Shaping a nanobody against shikimate kinase 2

Our target is shikimate kinase 2 from Enterobacter sp., possibly a single domain of it: MTQPIFLVGPRGCGKTTVGLELARACQSQFVDTDHWLQTKAGRTIAEIVEKEGWETFRALETETLKAVSAPSTVIATGGGIILAEHNRGFMREHGIVIYLCAPVATLVERLEAFPEEGQRPTLTGKPISDEVSEVLAERDALYREAAHHVVDASQTPEQVVSHIVTALRLACAS

Our starting binder is a nanobody of 113 residues: QVQLVESGGGLVQPGRSLRLSCAASGYPVSIILNAWYRQAPGKQRELVASIFNAGNIDYADSVKGRFTISRDNGKNTVYLQMNSLKPEDTAVYYCNVAVGLYWGQGTQVTVSS

The two are predicted to dock like this:
């Protein structure tokens, strides 16, 4: 694998699970940009935003994206990384961008079933399906603009990985 | 499922050494960012060291020159060699791999005369 692979998509689309499996199958490295950022900063994103604000966090997010972009690396990105035009441009120029796309119902089901993806405060007065729908209404076009490939992430992780390997003609271990 | 088991902690005198181990299962430690954190009583958890590959090793300023992070990919294990231990190093040490959601149970290190 000569270029980095960037996985984009909203929470619940499977970037971490698919990304780890893809990296393992192709003997490549895996990075989650939020995890990398928090580890190198020694602080959570919530702490950074609370104390230094969103502008500081978004700057660190861009620095992280650039720092981790390397050959033979699968990069799971934060759901909001595509909000900045310079991040979309960077990813398209330096690697292959894959949008892990799934219907609202699938995303909701996964977020309700996997509390390990973070205990998120429920929004007062809104069902989670409305939150997911609103995020997609804002961001779906940006994910598609950034992506070289859109992949159906409602499949199993194994099926999604197989699709990516085939579409990108990656040499991976059996 | 990723599982992490820390070991190697204990009670030691100042100036002595310990080696902590974090045995991982589920995914290879060789392809992900690995980190050691510590949490002293009444303090926030802090990063001690991280390793991604040979060119991406970081240490907290308080441990530079004394601690060395490494890994043995054949054993799928990450190590923290802690030399010249000080009372200030007393803490529960945790390993963390992958996506920040996988933590071990921790191993106690106590540095006291």
């Amino acid at each position: 694998m000569t270029q980095p692979i960037f996985l984009v998509g909203p929470r619940g689309c499977g970037k971490t699970t698919v990304g780890l499996e893809l990296a393992r199958a192709c003997q490549s490295q895996f990075v989650d940009t939020d995890h990398w950022l928090q580890t190198k900063a020694g602080r959570t994103i919530a702490e950074i935003v609370e104390k230094e604000g969103w502008e500081t966090f978004r700057a660190l997010e861009t620095e992280t994206l650039k720092a981790v972009s390397a050959p033979s690396t699968v990069i799971a990105t934060g759901g909001g990384i595509i909000l900045a035009e310079h991040n979309r441009g960077f990813m398209r120029e330096h690697g292959i961008v894959i949008y892990l796309c799934a219907p609202v119902a699938t995303l909701v089901e996964r977020l309700e079933a996997f509390p390990e993806e973070g205990q998120r405060p429920t929004l007062t007065g809104k069902p989670i399906s409305d939150e997911v729908s609103e995020v997609l209404a804002e961001r779906d076009a940006l994910y598609r603009e950034a992506a070289h490939h859109v992949v159906d992430a409602s499949q199993t992780p194994e099926q999604v990985v197989s699709h990516i390997v085939t579409a990108l003609r990656l040499a991976c271990a059996s | 499922q990723v599982q992490l088991v820390e070991s190697g902690g204990g009670l030691v005198q100042p100036g002595r050494s310990l080696r902590l181990s974090c045995a991982a299962s589920g995914y290879p430690v060789s392809i992900i960012l690995n980190a050691w954190y510590r949490q002293a009583p009444g303090k926030q958890r802090e990063l001690v060291a991280s390793i991604f590959n040979a060119g991406n090793i970081d240490y907290a300023d308080s441990v530079k020159g004394r601690f060395t992070i490494s890994r043995d990919n054949g054993k799928n294990t990450v190590y923290l060699q802690m030399n010249s231990l000080k009372p200030e190093d007393t803490a529960v040490y945790y390993c963390n791999v992958a996506v920040g959601l996988y933590w071990g149970q921790g191993t106690q290190v106590t540095v006291s005369s």

Every structure and outcome here comes from prediction, and none from experiment. Residues are numbered sequentially along each chain, not by an antibody scheme.

The site has three parts. One target helix presents Thr16, Leu20, Ala23 and Arg24, a strand supplies Gln29, Phe30 and Val31, and another helical stretch carries His35, Trp36, Thr39 and Lys40. The binder's CDR1 reaches across all three, CDR2 meets the strand along with Trp36 and Lys40, and CDR3 lies against Thr16 and His35. We compare each candidate with the incumbent, the best design so far, and all replacements are in the binder.

Candidate 1. Introducing Ile31Phe and Leu33Val greatly decreases predicted affinity. In CDR1, Ile31 rests against the target's Ala23, Arg24 and Ser28. The phenyl ring lies along Gln27, Ser28 and Gln29 instead, though the backbone hydrogen bond to Phe30 survives. Leu33 spans the target's His35, Trp36 and Thr39, while the shorter valine reaches only His35. The binder shifts, and its Ser50 loses a hydrogen bond to the target's Lys40. Added bulk at one spot and lost reach at another plausibly unseat it. We keep the starting design.

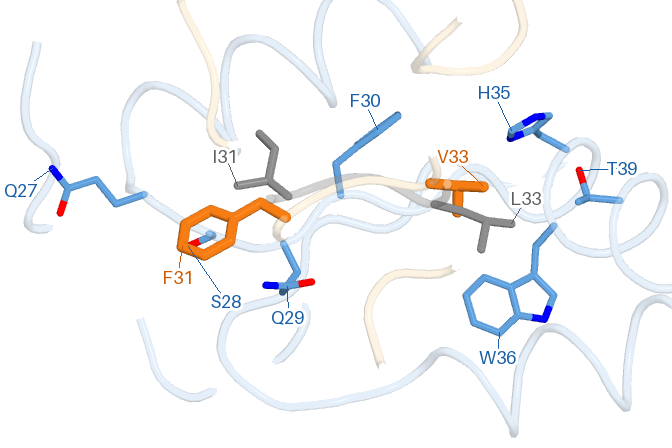
Ile31Phe and Leu33Val beside target Gln27 to Phe30, His35, Trp36 and Thr39, with old side chains gray, new ones orange and target residues blue. Only one of the repeated predictions is pictured each time, with dashes for its possible hydrogen bonds; the discussion ignores those that don't recur across predictions.

Candidate 2. As for Pro28Trp with Asn53Thr, predicted binding suffers badly. Pro28 in CDR1 only grazes the target's Arg24, and Asn53 in CDR2 only grazes its Gln29. The candidate has no reliable placement on the target, and such faint original contacts do not explain why. Perhaps proline, which restricts the backbone, helps hold CDR1 in shape. The incumbent stays.

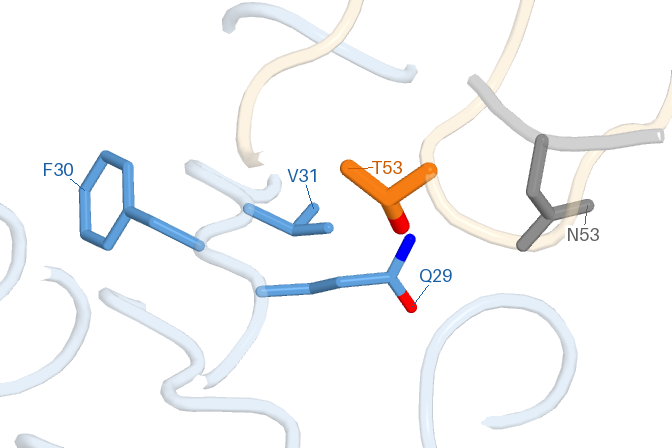
Asn53Thr near target Gln29, Phe30 and Val31, with the candidate overlaid on the earlier design's pose.

Candidate 3. The pair Tyr27His and Leu33Asn strongly disfavors binding in the prediction. In CDR1, Tyr27 lies against the target's Leu20 and Arg24, and Leu33 covers His35, Trp36 and Thr39. Both replacements offer less nonpolar surface, which probably suits a leucine and a tryptophan poorly. With no dependable pose we cannot inspect the new contacts, and neither replacement is kept.

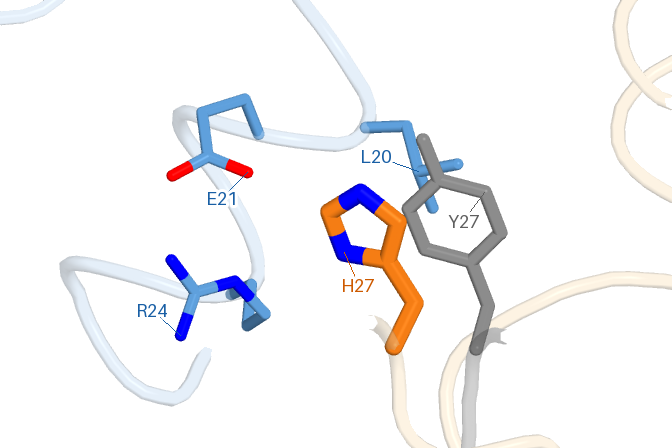
Tyr27His near target Leu20, Glu21 and Arg24.

Candidate 4. With Pro28Leu and Ile32Phe in place, predicted binding falls steeply. We again give up the proline at the edge of the target's Arg24, and we put a ring where CDR1's Ile32 meets the target's Phe30. The binding geometry becomes uncertain. The ring may crowd Phe30, the loop may lose its shape, or both. The starting design remains the incumbent.

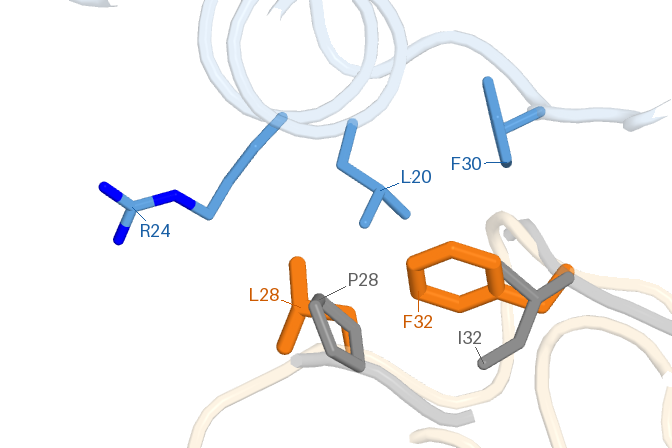
Ile32Phe and Pro28Leu near target Leu20, Arg24 and Phe30.

Candidate 5. Introducing Ile31Leu and Val99Ile increases predicted affinity. Leu31 keeps the backbone hydrogen bond to the target's Phe30 but gives up isoleucine's contacts with Ala23, Arg24 and Ser28. In CDR3, Val99 touches only the target's Thr16, whereas isoleucine, one carbon larger, also reaches Phe30. That added hydrophobic contact is an appealing explanation, although the two replacements arrive together. Both go into the new incumbent.

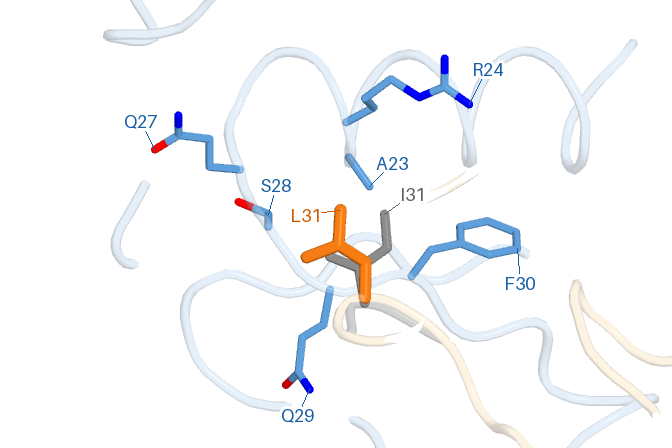
Ile31Leu beside target Ala23, Arg24 and Gln27 to Phe30.

Candidate 6. When it comes to Ile32Met with Ala98Pro, predicted binding is essentially unaffected. Ile32 sits against the target's Phe30, while the flexible methionine merely brushes Phe30 and Leu20. In CDR3, Ala98 has no consistent partner in this incumbent, and proline finds the target's Phe30 and His35. However, the binder's Ile99 leaves Phe30, and its Gly100 loses a backbone hydrogen bond to His35. Gains and losses appear to cancel, and the incumbent holds.

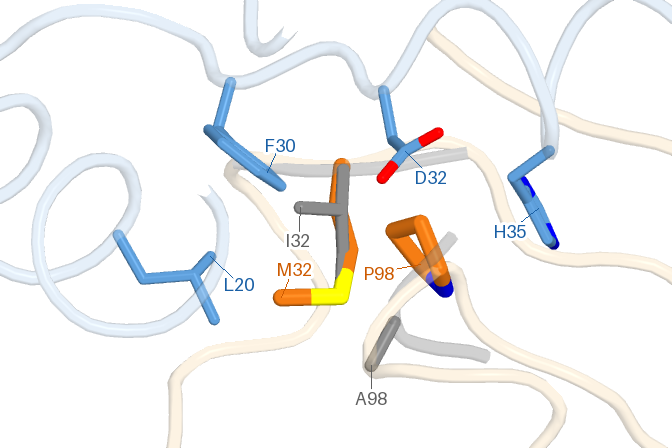
Ala98Pro and Ile32Met near target Leu20, Phe30, Asp32 and His35, with the old binder overlaid on the new pose.

Candidate 7. Combining Leu31Ile with Ala98Pro has a roughly neutral influence on predicted binding. Ile31 adds contacts with the target's Leu20 and Arg24 to its backbone bond with Phe30. Pro98 meets the target's His35, and the binder's Val97 gains a backbone hydrogen bond there. Yet Ile99 again loses Phe30 and Gly100 again loses His35, which suggests that this proline rearranges CDR3 and trades one contact for another. We carry neither replacement forward.

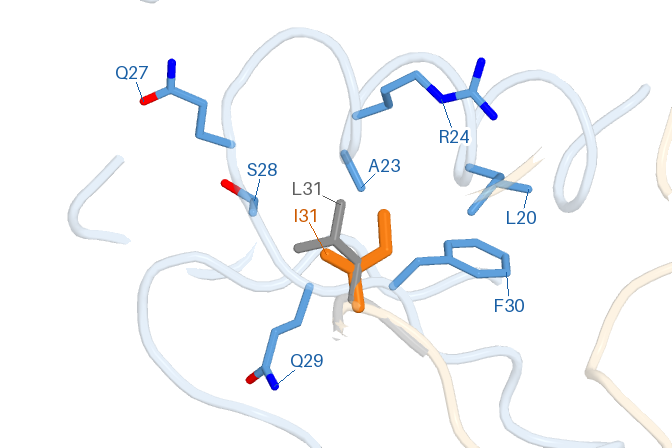
Leu31Ile beside target Leu20, Ala23, Arg24 and Gln27 to Phe30.

Candidate 8. With Ile32Asn and Phe52Asn in place, predicted binding drops sharply. Asn32 exchanges nonpolar contact with the target's Phe30 for a hydrogen bond to its backbone. In CDR2, Phe52 lies across the target's Gln29, Val31 and Trp36, and asparagine holds none of them steadily. The binder moves, breaking its Leu31 backbone bond to Phe30. New polar contacts seem a poor substitute for covering these hydrophobic side chains, and the incumbent stands.

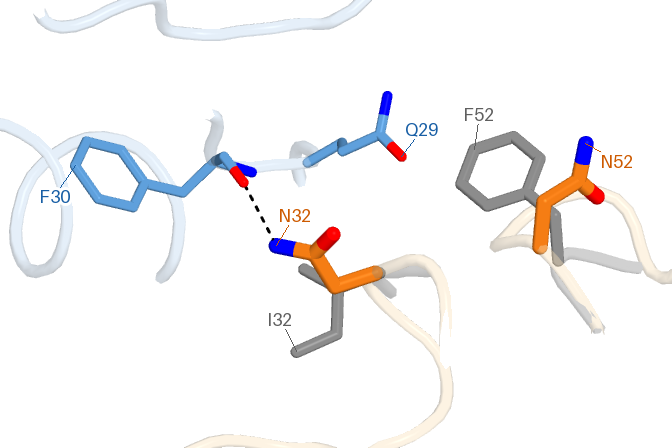
Phe52Asn and Ile32Asn near target Gln29 and Phe30, with the old binder overlaid on the new pose.

Candidate 9. Introducing Pro28Ser and Phe52Tyr greatly lowers predicted affinity, and no trustworthy pose emerges. Serine loosens the backbone where proline skims the target's Arg24. Tyrosine adds a hydroxyl to the ring that sits against the target's Val31 and Trp36, where there may be neither room nor a partner for it. Either could be responsible, so we retain both original residues.

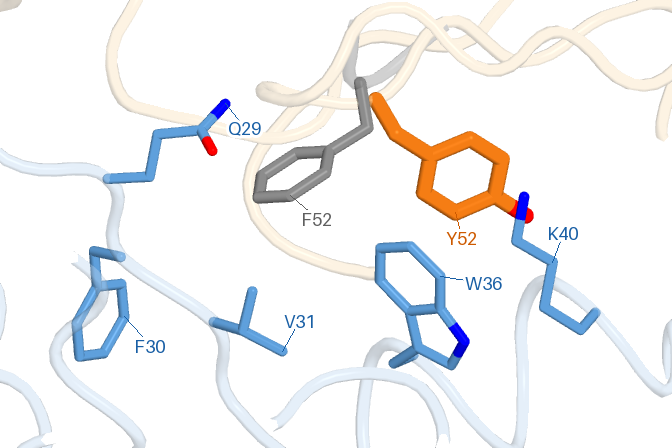
Phe52Tyr near target Gln29, Val31, Trp36 and Lys40, with the candidate overlaid on the earlier design's pose.

Candidate 10. In the case of Phe52Tyr with Ile99Phe, predicted binding suffers heavily. Tyr52 keeps the target's Gln29 but loses Val31 and Trp36. Position 99 abandons the target's Thr16 and Phe30, with the phenylalanine landing on Trp36 and making a backbone hydrogen bond to Thr39. In this shifted pose, binder residues 31 and 32 both lose their hold on Phe30. Tyr52 is a suspect, being common to two poor candidates, but it is never tested alone. The incumbent is unchanged.

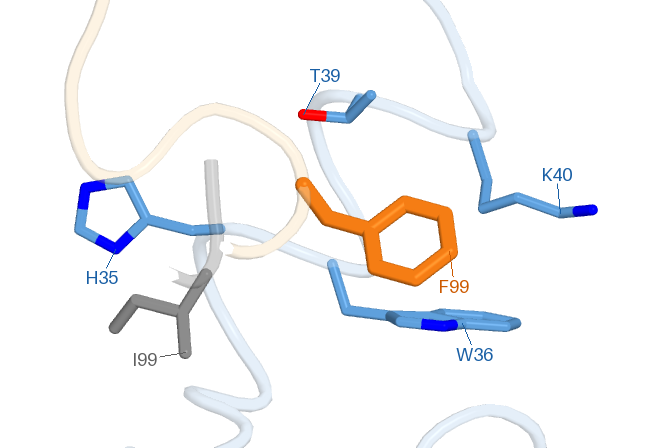
Ile99Phe near target His35, Trp36, Thr39 and Lys40, with the old binder overlaid on the new pose.

Candidate 11. Making Ile32Leu and Asp58Asn together strongly disfavors predicted binding. Leucine still meets the target's Phe30, as isoleucine does. The visible change is in CDR2, where Asp58 forms a salt bridge with the target's Lys40. Neutral asparagine hardly reaches that lysine, and the binder's Ser50 loses its hydrogen bond to it too. The missing negative charge is the likelier cause, though a cost from leucine cannot be excluded. We keep the incumbent.

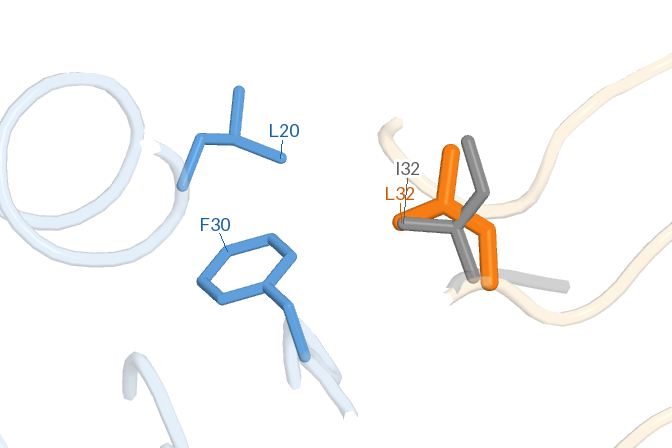
Ile32Leu beside target Leu20 and Phe30.

Candidate 12. With Leu31Ile and Ile32Val in place, predicted binding rises. Ile31 keeps the backbone bond to the target's Phe30 and adds contacts with Leu20, Arg24 and Ser28, while the smaller Val32 still touches Phe30. The binder's Tyr27 lets go of Leu20, but its Leu33 now reaches Lys40, and framework Tyr37 hydrogen-bonds to the backbone of Thr39. Leu31Ile brings no net gain alongside Ala98Pro, so the benefit may depend on valine letting the loop settle differently. This pair enters the new incumbent.

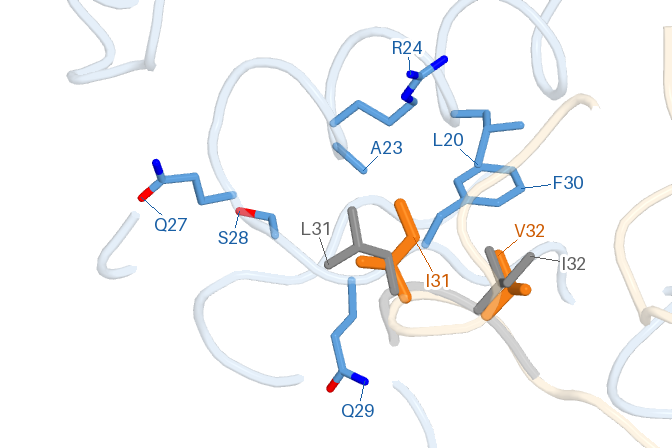
Leu31Ile and Ile32Val beside target Leu20, Arg24, Ser28 and Phe30.

Candidate 13. Introducing Asn96His and Ile99Tyr into CDR3 increases predicted affinity. Asn96 hydrogen-bonds to the target's Thr39 in this incumbent, and histidine keeps such a bond while laying its ring against that residue. Ile99 now touches only the target's Phe30, whereas tyrosine spans Thr16, Leu20 and Phe30. The binder's Phe52 also gains a backbone hydrogen bond to Gln29. Both rings plausibly help by covering more surface. Phe99 belongs to a much poorer candidate, but there it comes with Tyr52 and a displaced pose. We adopt both replacements.

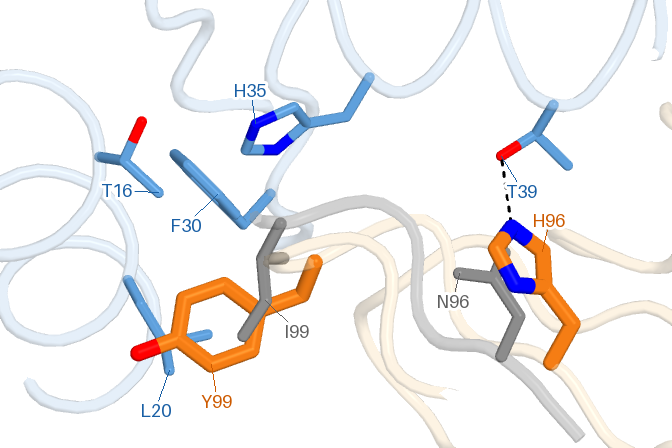
Ile99Tyr and Asn96His beside target Thr16, Leu20, Phe30, His35 and Thr39.

Candidate 14. Turning to Val32Ile with Leu101Asn, predicted binding suffers severely. Position 32 contacts the target's Phe30 either way. In CDR3, Leu101 rests on the target's His35, while polar asparagine only skims His35 and Glu117. The binder's Ile31 loses Ser28, and its Tyr37 loses Thr39 and Gly42. Uncovering the histidine may be costly, and isoleucine may undo the seating seen with valine. The incumbent keeps its place.

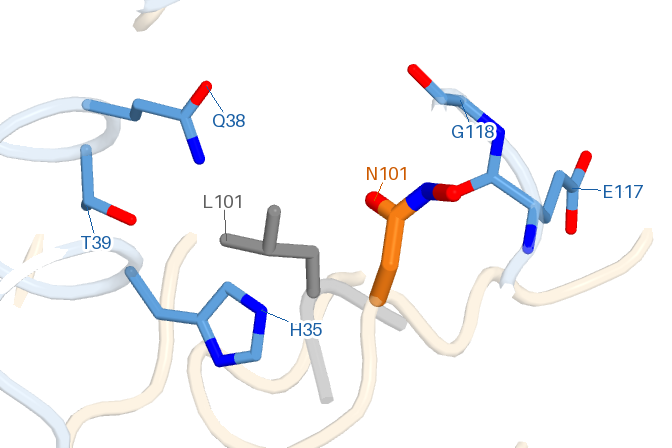
Leu101Asn near target His35, Gln38, Thr39 and Glu117.

Candidate 15. The pair Leu33Tyr and Phe52Trp strongly disfavors binding in the prediction. Tyr33 keeps leucine's contacts with the target's Trp36, Thr39 and Lys40, and adds a hydrogen bond to Lys40. Trp52 extends phenylalanine's footprint to the target's Phe30 and Thr73, but loses the backbone bond to Gln29. Meanwhile, the binder's Leu47 and Ser50 both lose Lys40. The larger rings may disturb an already close fit, so touching more residues need not help. Neither is kept.

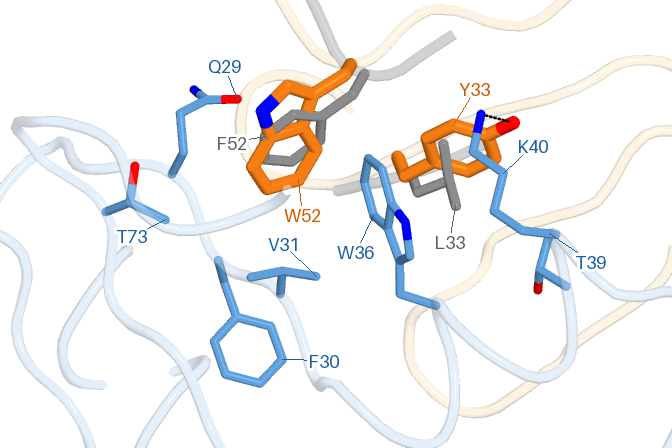
Leu33Tyr and Phe52Trp beside target Gln29 to Val31, Trp36, Thr39, Lys40 and Thr73.

The best design overall is candidate 13, which differs from the start by Ile32Val, Asn96His and Val99Tyr. Its interface is modelled with confidence, and its predicted binding is far better than the starting design's.

Here is its sequence: QVQLVESGGGLVQPGRSLRLSCAASGYPVSIVLNAWYRQAPGKQRELVASIFNAGNIDYADSVKGRFTISRDNGKNTVYLQMNSLKPEDTAVYYCHVAYGLYWGQGTQVTVSS

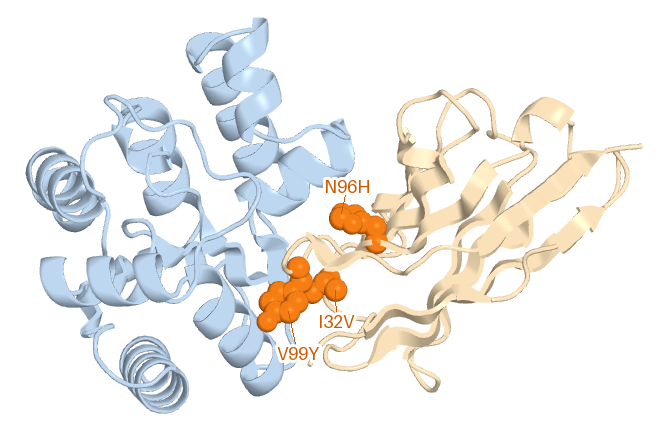
The whole final complex, with the target pale blue, the binder pale orange and the side chains that differ from the start as orange spheres.

So what does this target want? Remembering that every replacement comes paired with another, the predictions favor nonpolar cover around the target's Phe30. The binder supplies Ile31, with its backbone hydrogen bond, a compact Val32, and Tyr99, which also reaches Thr16 and Leu20. Around the target's Trp36, they favor Leu33 and the plain aromatic ring of Phe52. They also favor a negative Asp58 facing the target's Lys40, supported by hydrogen bonds from Ser50 and Asn56. His96 and Tyr37 hold the target's Thr39, while Leu101 and the CDR3 backbone hold His35.

The predictions argue against resizing or adding polarity to binder positions 33 and 52, neutralizing Asp58, or making position 101 polar. Phenylalanine at 31 or 32 appears only in poor candidates, as does any replacement of Pro28. Extra surface looks most useful when it leaves the contacts with the target's strand and Lys40 intact.